# Designing a nanobody against a cupin type-2 domain

The target is a eukaryotic cupin type-2 domain-containing protein: MHAARFSGQPCLNSGALKSRRRTTFPVEFKVSMNLKIEKWDSRTLGELSRRAMLDKLQREGYNTTVYTFGPGTSFGDHSHPVDKKDAILGGRFLFRMGGEEVILEPGDQLEVPKGKTHYAECVGSEPVTFVDASKQSIL

The starting nanobody, numbered sequentially along its chain: DVQLQASGGGSVQAGGSLRLSCVASQNILSFLQMGWYRQVPGSQRERVALIFKGETYPAGSVEGRFTISRDNAKNSIYLQMNNLKPEDSAVYYCRALSDNSYWGQGTQVTVSS

A model of the two together, with the target as the first chain:
């Protein structure tokens, strides 16, 4: 459900964990059956920052790339052959998948299952900075 | 269950104004976001304007002409539509998002040239 194509492919460029077990799991909520969003838990992860988010995602086994796009940038309906997360560092990123639409804010980490068609758009007046986190297909 | 009641549609001449209202049966602070969408026959519903944590996000096609607002005391959101054009003719729906999407009944807006 995407309106425009983006050949810069932040969703495709993905060019390759916890150090200890926690007694509680990270805070997670579902907007619907199709949207799984993890919130940034500063009590366990410290203040949100690019480095902290990259460290977390890399510990989870993701290859990470950071993108920044200006207001109004949109990414038309598309999908990927690998599981991904989109993790927001700044701005407001509107995301639509599985018939549901939500605005993501800094700290939000959205799971994007392989093959799932989705749309995204930088909304609001600030640029969106996000981490495109992907797992290799052999994982 | 969640009920949303939209009203305020009607017929106007191009250049005119309308104000849509949507009243929720539950406290609107319980929703993650709310907004207005519109649909013409044969097309998918189109986002018109969203409200999220008190911030507003109009679609580019209506920016500067339409304003979404919220009144927490009245459990309502509104869409002020100014400088209406024939292409704004559609059924307008309000939506509230939480554990699911909840949709109001549509209200028809018809703009004649």
């Amino acid at each position: 459900m995407h309106a425009a194509r983006f050949s810069g492919q932040p969703c495709l460029n993905s060019g390759a964990l916890k150090s200890r077990r926690r007694t509680t799991f990270p805070v997670e909520f579902k907007v619907s059956m199709n949207l799984k969003i993890e919130k940034w838990d500063s009590r366990t992860l410290g203040e949100l920052s690019r480095r902290a988010m990259l460290d977390k995602l890399q510990r989870e086994g993701y290859n990470t790339t950071v993108y920044t796009f200006g207001p109004g940038t949109s990414f038309g309906d598309h999908s990927h052959p690998v599981d991904k997360k989109d993790a927001i560092l700044g701005g407001r990123f509107l995301f639509r998948m599985g018939g549901e639409e939500v605005i993501l804010e800094p700290g939000d980490q959205l799971e994007v299952p392989k093959g799932k068609t989705h749309y995204a758009e930088c909304v609001g007046s600030e640029p969106v900075t996000f981490v495109d986190a992907s797992k290799q297909s052999i994982l | 269950d969640v009920q949303l009641q939209a009203s305020g549609g009607g017929s106007v001449q191009a250049g005119g104004s309308l104000r849509l209202s949507c009243v929720a049966s539950q406290n609107i602070l319980s929703f993650l976001q709310m907004g207005w969408y519109r649909q013409v026959p044969g097309s998918q519903r189109e986002r018109v304007a969203l409200i999220f944590k008190g911030e507003t996000y109009p679609a580019g096609s209506v920016e500067g002409r339409f304003t979404i607002s919220r009144d927490n005391a009245k459990n309502s959101i509104y869409l002020q539509m100014n400088n209406l054009k024939p292409e704004d003719s559609a059924v307008y729906y309000c939506r509230a998002l939480s554990d699911n999407s909840y949709w109001g009944q549509g209200t028809q807006v018809t703009v004649s040239s």

All structures and binding outcomes here are computer predictions, not measurements.

## 1. K53R/Y57L

Problem: Assume K53R/Y57L is introduced into the parent, meaning the best design so far. Is binding predicted to drop?

Solution: Yes, it is predicted to drop sharply. In CDR2, Arg53 keeps lysine's salt bridge to target Glu105. But where binder Tyr57 hydrogen-bonds to target Arg92 and lies against Arg92, Ile103, Val123 and Gly124, leucine reaches only Val123. The binder also shifts. Losing the ring and its hydroxyl is the likelier cause, though the replacements are not tested apart.

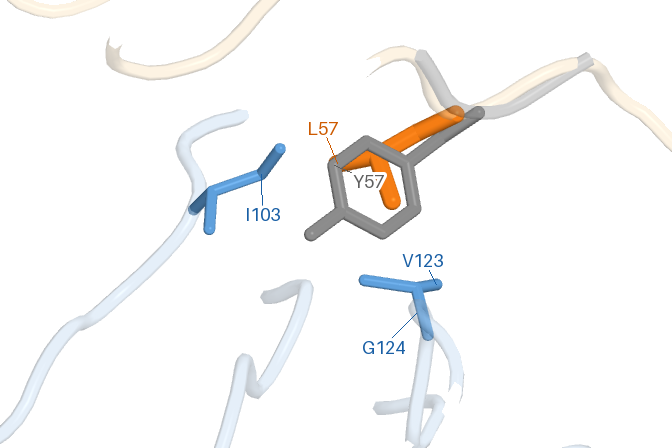
Y57L near target Ile103, Val123 and Gly124, with the old binder overlaid on the new pose (old side chain gray, new orange, target blue). In every panel, a dashed line is a polar contact in that particular model; a bond that most other predictions lack is treated as absent in the text.

## 2. S101H

Problem: Is the S101H candidate expected to lose affinity?

Solution: Yes, it loses much of its predicted affinity. The parent's Ser101, in CDR3, hydrogen-bonds to target Glu100. With histidine the binder finds no reliable placement, so there are no new contacts to explain the loss.

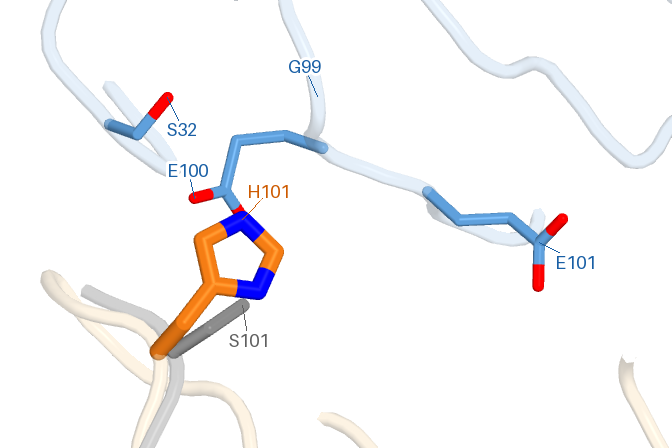
S101H overlaid on the parent's pose, near target Ser32, Gly99, Glu100 and Glu101.

## 3. L32R

Problem: What happens to predicted affinity when L32R is introduced?

Solution: Predicted affinity rises, and this candidate becomes the parent. In CDR1, Leu32 only grazes target Phe29 and Val102. With the binder repositioned, arginine rests on target Val102, hydrogen-bonds to the Ile103 backbone and forms a salt bridge with Asp108. The reach and charge of this side chain apparently outweigh its closeness to the target's positive Lys39.

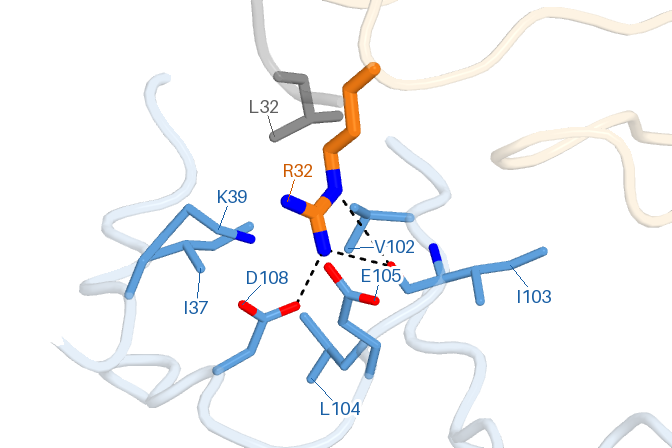
L32R among target residues including Lys39, Val102, Ile103 and Asp108.

## 4. E55D

Problem: Suppose you are considering ordering E55D. Is it predicted to bind better or worse than the parent?

Solution: Neither; predicted binding is about the same, so the parent stays. Either acid at this CDR2 position pairs with target Arg92, suggesting that length matters little. As the pose adjusts, binder Asp1 gains a salt bridge to target Lys30 and CDR3 engages target Met33, while binder Ser101 releases target Glu100.

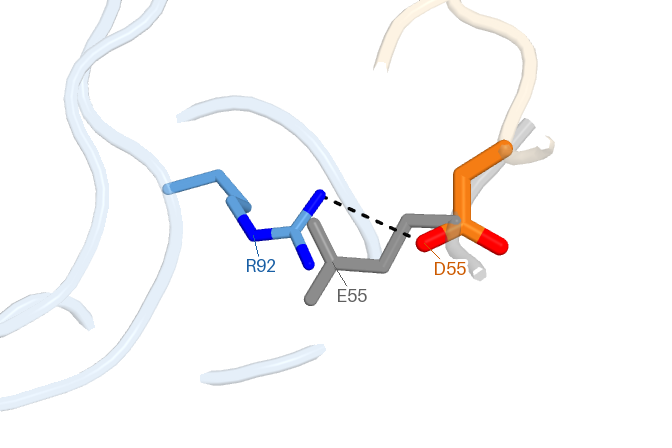
E55D beside target Arg92.

## 5. L50H

Problem: Assume L50H is introduced. Is binding predicted to drop?

Solution: Yes, the predicted drop is large. Binder Leu50 sits against target Ile103. Histidine keeps that contact and adds a hydrogen bond to target Glu101, but the binder moves and its Gln33 loses a bond to the Glu101 backbone. New CDR3 contacts do not compensate. A polar ring probably suits this hydrophobic spot less well than leucine.

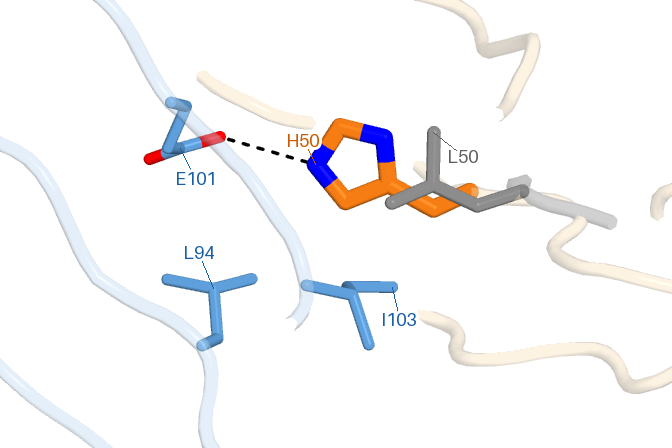
L50H with target Leu94, Glu101 and Ile103.

## 6. F52R/K53Y

Problem: Is the F52R/K53Y candidate expected to lose affinity?

Solution: Yes, predicted affinity falls steeply. Binder Phe52 lies across target Arg92, Ile103 and Glu105. Arginine there keeps Ile103 and pairs with Glu105, but brings positive charge close to Arg92. Meanwhile, binder Tyr53 gives up lysine's salt bridge to Glu105 and finds no stable partner. Repulsion and the lost contacts could both contribute.

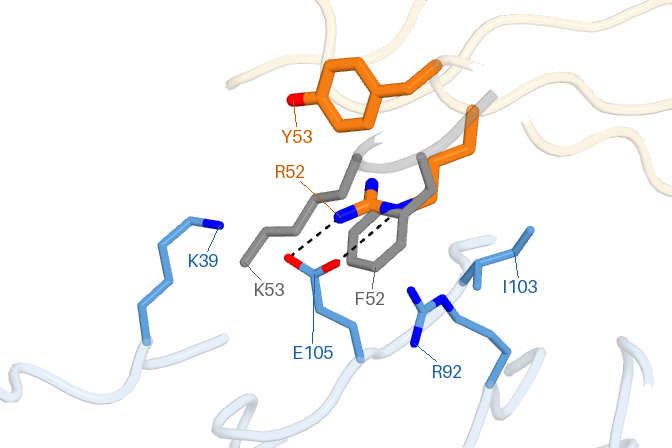
F52R/K53Y with target Lys39, Arg92, Ile103 and Glu105.

## 7. L50Y/Y57S

Problem: What happens to predicted affinity with L50Y/Y57S?

Solution: Predicted affinity falls a long way. The parent's Leu50 and Tyr57 both touch target Ile103, and Tyr57 also covers target Arg92, Val123 and Gly124. The candidate cannot be placed with confidence. Tyrosine may crowd the first site while serine leaves the second bare, but their effects cannot be separated.

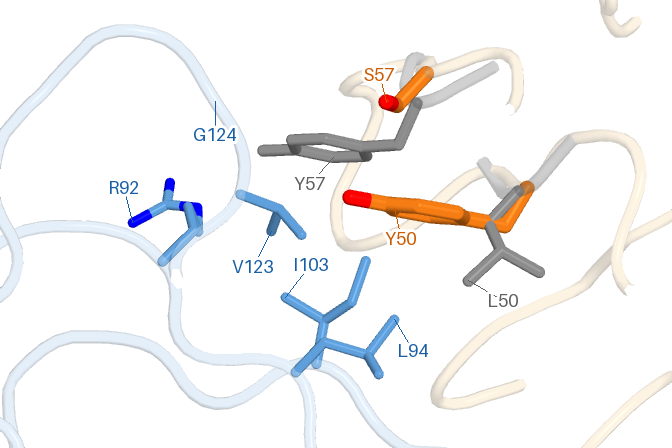
L50Y/Y57S overlaid on the parent's pose, near target Arg92, Leu94, Ile103, Val123 and Gly124.

## 8. S101D

Problem: Is S101D predicted to bind better or worse than the parent?

Solution: Worse; predicted binding drops. Binder residue 101 trades its hydrogen bond with target Glu100 for packing and a backbone bond with target Val31. The shifted binder gains contacts with target Lys30 and Met33, but its Arg95 loses the salt bridge to Glu100. Plausibly, the new carboxylate is pushed away from that acidic residue.

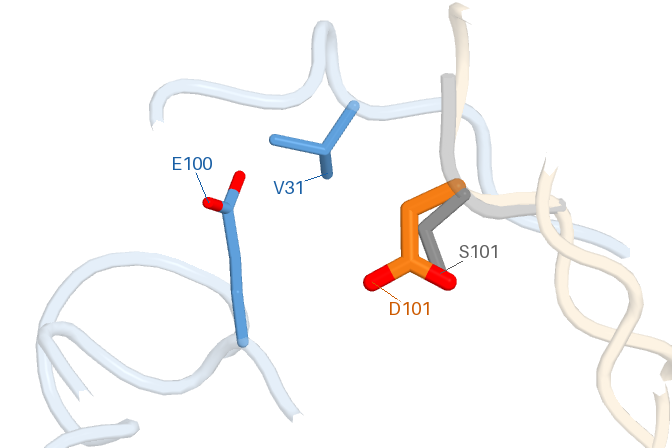
S101D near target Val31 and Glu100, with the old binder overlaid on the new pose.

## 9. L97P/D99F

Problem: Assume L97P/D99F is introduced into CDR3. Is binding predicted to drop?

Solution: Yes, it is predicted to drop heavily. Binder Leu97 rests on target Val102, whereas proline merely brushes target Glu101. Binder residue 99 stays marginal, grazing target Lys30 instead of Met33. The pose changes, and binder Arg32, Arg95 and Ser101 also lose contacts. Proline may distort the loop, although phenylalanine could share the blame.

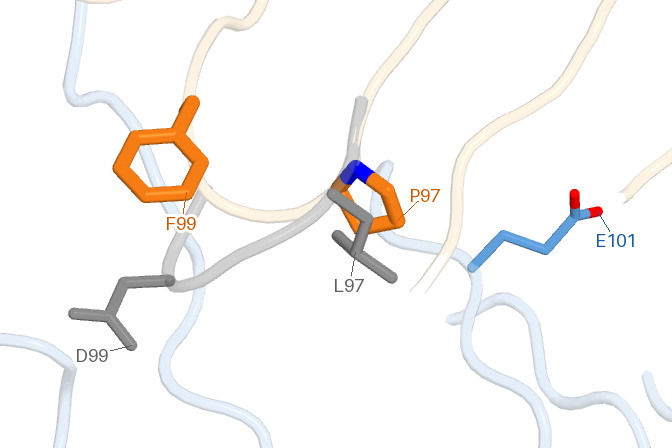
L97P/D99F near target Glu101, with the old binder overlaid on the new pose.

## 10. R95H/L97I

Problem: Is the R95H/L97I candidate expected to lose affinity?

Solution: No, it gains predicted affinity and becomes the parent. Binder Arg95 forms a salt bridge with target Glu100 and bonds to the Glu101 backbone; histidine instead touches and hydrogen-bonds to Glu100. Binder Ile97 keeps leucine's contact with target Val102. In the new pose, binder Arg32 reaches target Ile37, while binder Arg47 loses its salt bridge to target Glu121. These mixed changes do not clearly explain the gain, and neither replacement can be credited alone.

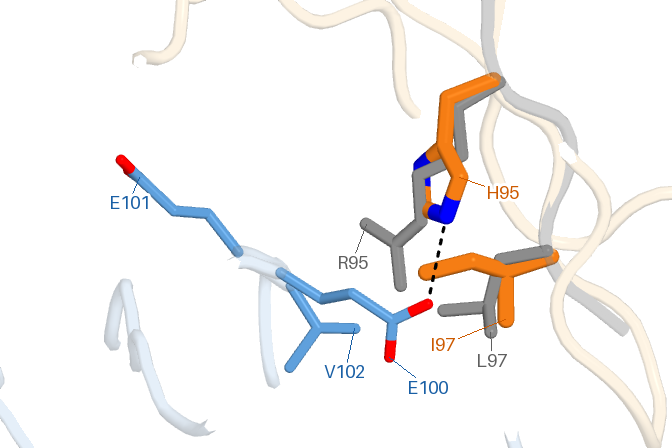
R95H/L97I near target Glu100, Glu101 and Val102, with the old binder overlaid on the new pose.

## 11. E55W/Y102V

Problem: What happens to predicted affinity with E55W/Y102V?

Solution: Predicted affinity falls sharply. Binder Trp55 leans on target Arg92 but cannot reproduce glutamate's salt bridge, and binder Phe52 loses Arg92 as the pose moves. In CDR3, Tyr102 touches target Val31, while the smaller valine makes no lasting contact. Either loss could account for the result.

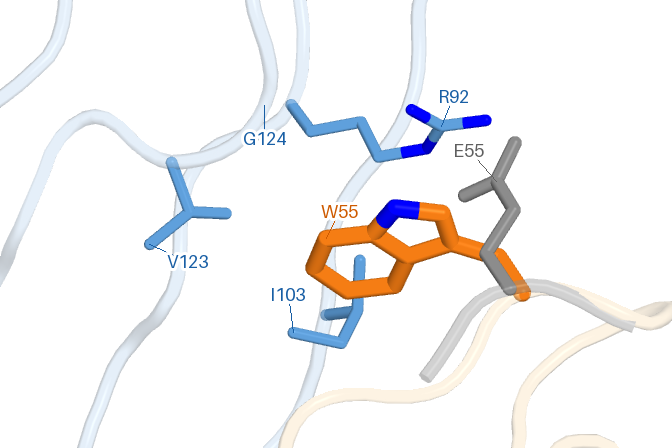
E55W with target Arg92, Ile103, Val123 and Gly124.

## 12. K53R/S101Q

Problem: Suppose you could order K53R/S101Q. Is it predicted to bind better or worse than the parent?

Solution: Better; predicted binding improves, and this is the new parent. Binder Arg53 preserves the salt bridge to target Glu105, despite nearing target Lys39. Where binder Ser101 engages target Ser32 and Glu100, glutamine packs against target Val31 and Met33 and pairs backbone to backbone with Val31. The shift also restores binder Arg47's salt bridge to target Glu121.

Glutamine may help by offering reach without charge, though its effect is not isolated. K53R also appears in the first candidate, which strengthens the suspicion that Y57L causes that loss.

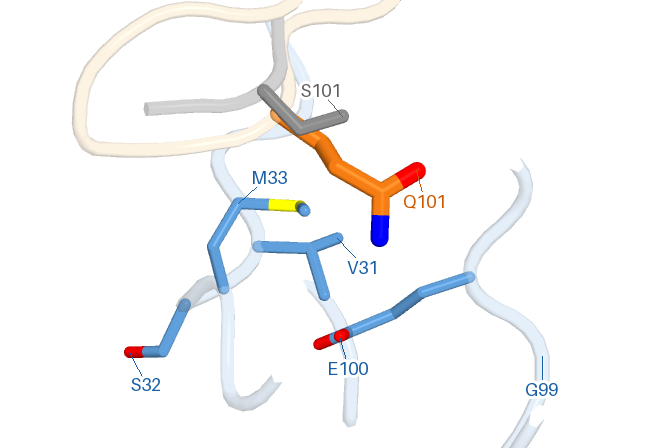
S101Q with target Val31, Ser32, Met33, Gly99 and Glu100.

## 13. I97R/Q101P

Problem: Assume I97R/Q101P is introduced. Is binding predicted to drop?

Solution: Yes, it is predicted to drop. Binder Ile97, which in this parent touches target Met33, gives way to an arginine that engages target Leu35, Glu100 and Val102, including a salt bridge. Binder Pro101 touches only Glu100, abandoning target Val31 and Met33, and the shifted CDR3 lets go of target Lys30. Proline has no backbone NH to donate, which may help explain why the loop loses this stretch.

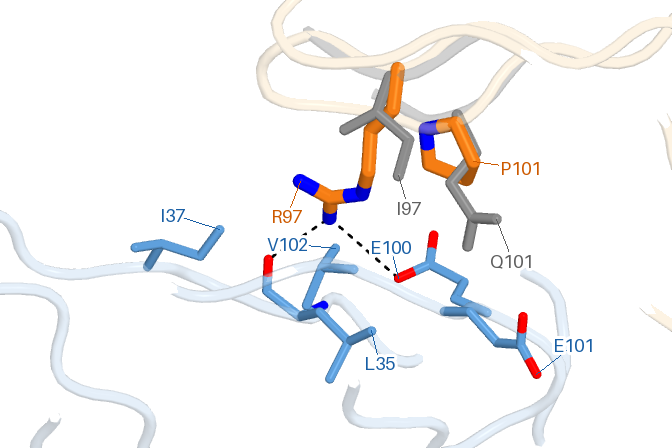
I97R/Q101P near target Leu35, Ile37, Glu100, Glu101 and Val102, with the old binder overlaid on the new pose.

## 14. Q33G/N100D

Problem: Is the Q33G/N100D candidate expected to lose affinity?

Solution: Yes, the predicted loss is severe. In the parent, CDR1's Gln33 hydrogen-bonds to the backbone of target Glu101 and Ile103 and rests on Val102, while binder Asn100 touches target Lys30. The candidate has no dependable pose. Glycine cannot supply those side-chain bonds, making it the likelier culprit, but aspartate is not cleared.

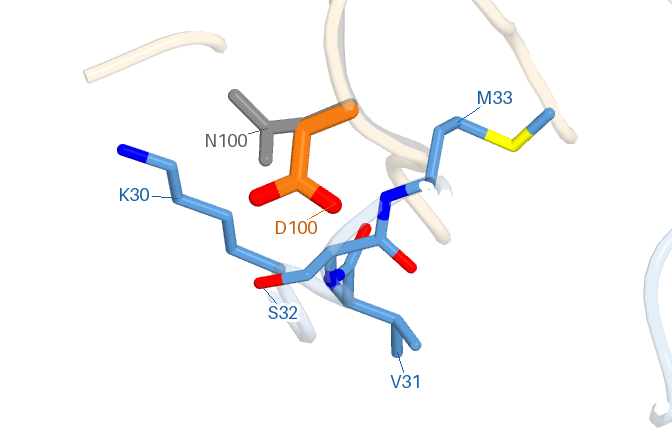
N100D overlaid on the parent's pose, near target Lys30, Val31, Ser32 and Met33.

## 15. N100S/Y102I

Problem: What happens to predicted affinity with N100S/Y102I?

Solution: Predicted affinity falls. Binder Ser100 keeps asparagine's contact with target Lys30. Binder Tyr102 also lies against Lys30, but isoleucine only skims it and target Phe29. The binder shifts, its Gln101 no longer packing against target Val31 nor its Arg32 against target Ile37. The broad aromatic ring may help seat CDR3, though serine could matter too.

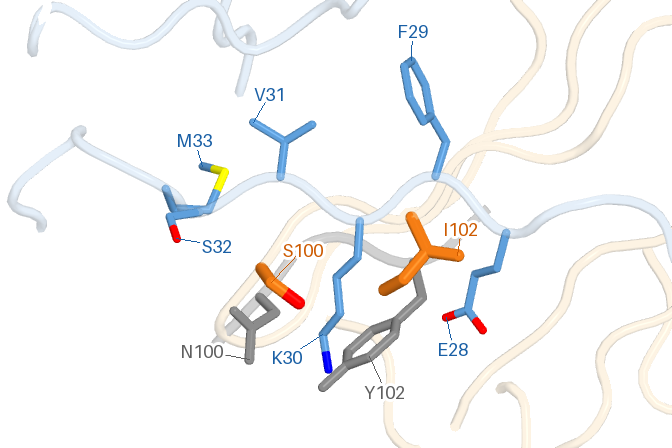
N100S/Y102I along target residues Glu28 to Met33.

## 16. Q33R/Q101M

Problem: Is Q33R/Q101M predicted to bind better or worse than the parent?

Solution: Far worse; predicted binding drops steeply. The parent's Gln33 grips the target backbone at Glu101 and Ile103, and its Gln101 lies along target Val31 and Met33. With both replaced, no trustworthy complex emerges. Arginine lacks glutamine's compact donor and acceptor pair, a possible cause, but methionine's share is unknown.

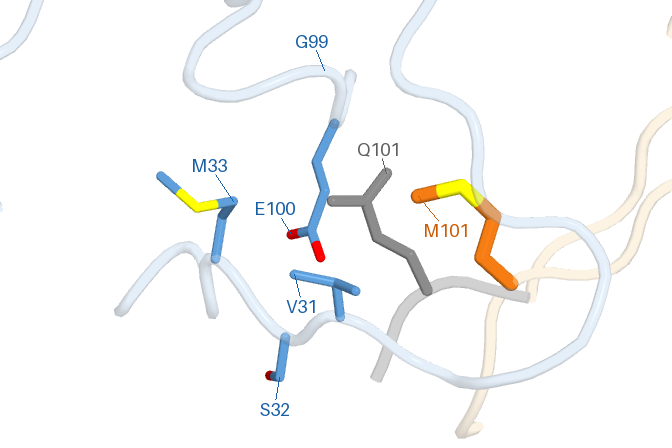
Q101M with target Val31, Ser32, Met33, Gly99 and Glu100.

## 17. F52W/Y102L

Problem: Assume F52W/Y102L is introduced. Is binding predicted to drop?

Solution: Yes, it is predicted to drop greatly. Binder Trp52 touches the same target residues as phenylalanine (Arg92, Ile103 and Glu105), and binder Leu102 still meets target Lys30. However, the pose moves, binder Tyr57 loses its hold on Arg92, and binder Arg32 leaves target Ile37. The larger ring may displace Tyr57, although removing Tyr102 could also contribute.

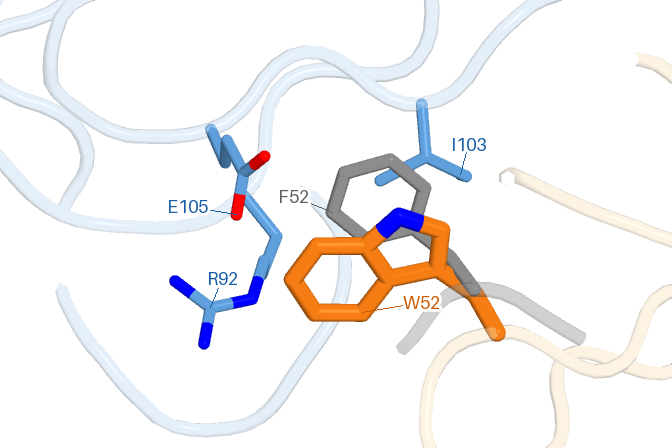
F52W with target Arg92, Ile103 and Glu105.

## What this target wants

The best design is candidate 12, carrying L32R/K53R/R95H/L97I/S101Q. It has a confidently modelled interface and is predicted to bind far better than the starting nanobody.

Its sequence is: DVQLQASGGGSVQAGGSLRLSCVASQNILSFRQMGWYRQVPGSQRERVALIFRGETYPAGSVEGRFTISRDNAKNSIYLQMNNLKPEDSAVYYCHAISDNQYWGQGTQVTVSS

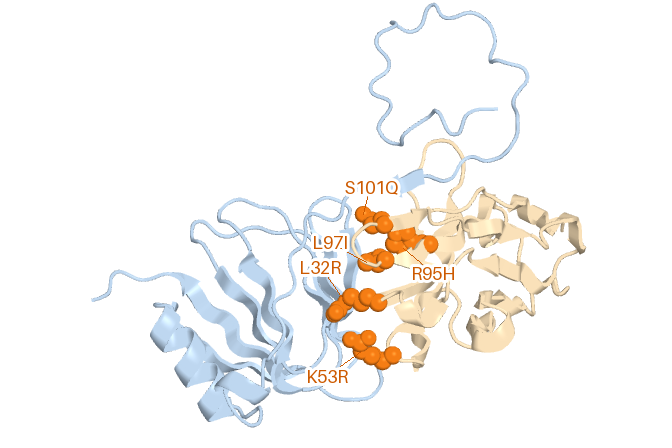
The final complex, with the target pale blue, the binder pale orange and side chains that differ from the start as orange spheres.

The predictions favor a binder that holds the target strand from Glu101 to Leu104 and its surroundings. In CDR1, Gln33 supplies an amide for the strand's backbone, and the long, positive Arg32 reaches target Asp108, the only gain traced to a single replacement. From the framework, Tyr37 hydrogen-bonds to target Glu101, and Arg47 pairs with target Glu101 and Glu121.

In CDR2, they favor Leu50, Phe52 and Tyr57 as a hydrophobic and aromatic cover over target Ile103. Beside these belong a positive residue at binder position 53 for target Glu105 and either acid at position 55 for target Arg92.

In CDR3, they favor His95 together with Ile97, neutral Gln101 along target Val31 and Met33, and aromatic Tyr102 against target Lys30.

The predictions argue against histidine at binder position 50 and histidine or aspartate at 101. With less certainty, because these replacements come in pairs, they also disfavor replacing binder Gln33 or Phe52, shrinking Tyr57 or Tyr102, removing the charge at 53 or 55, and putting proline at 97 or 101.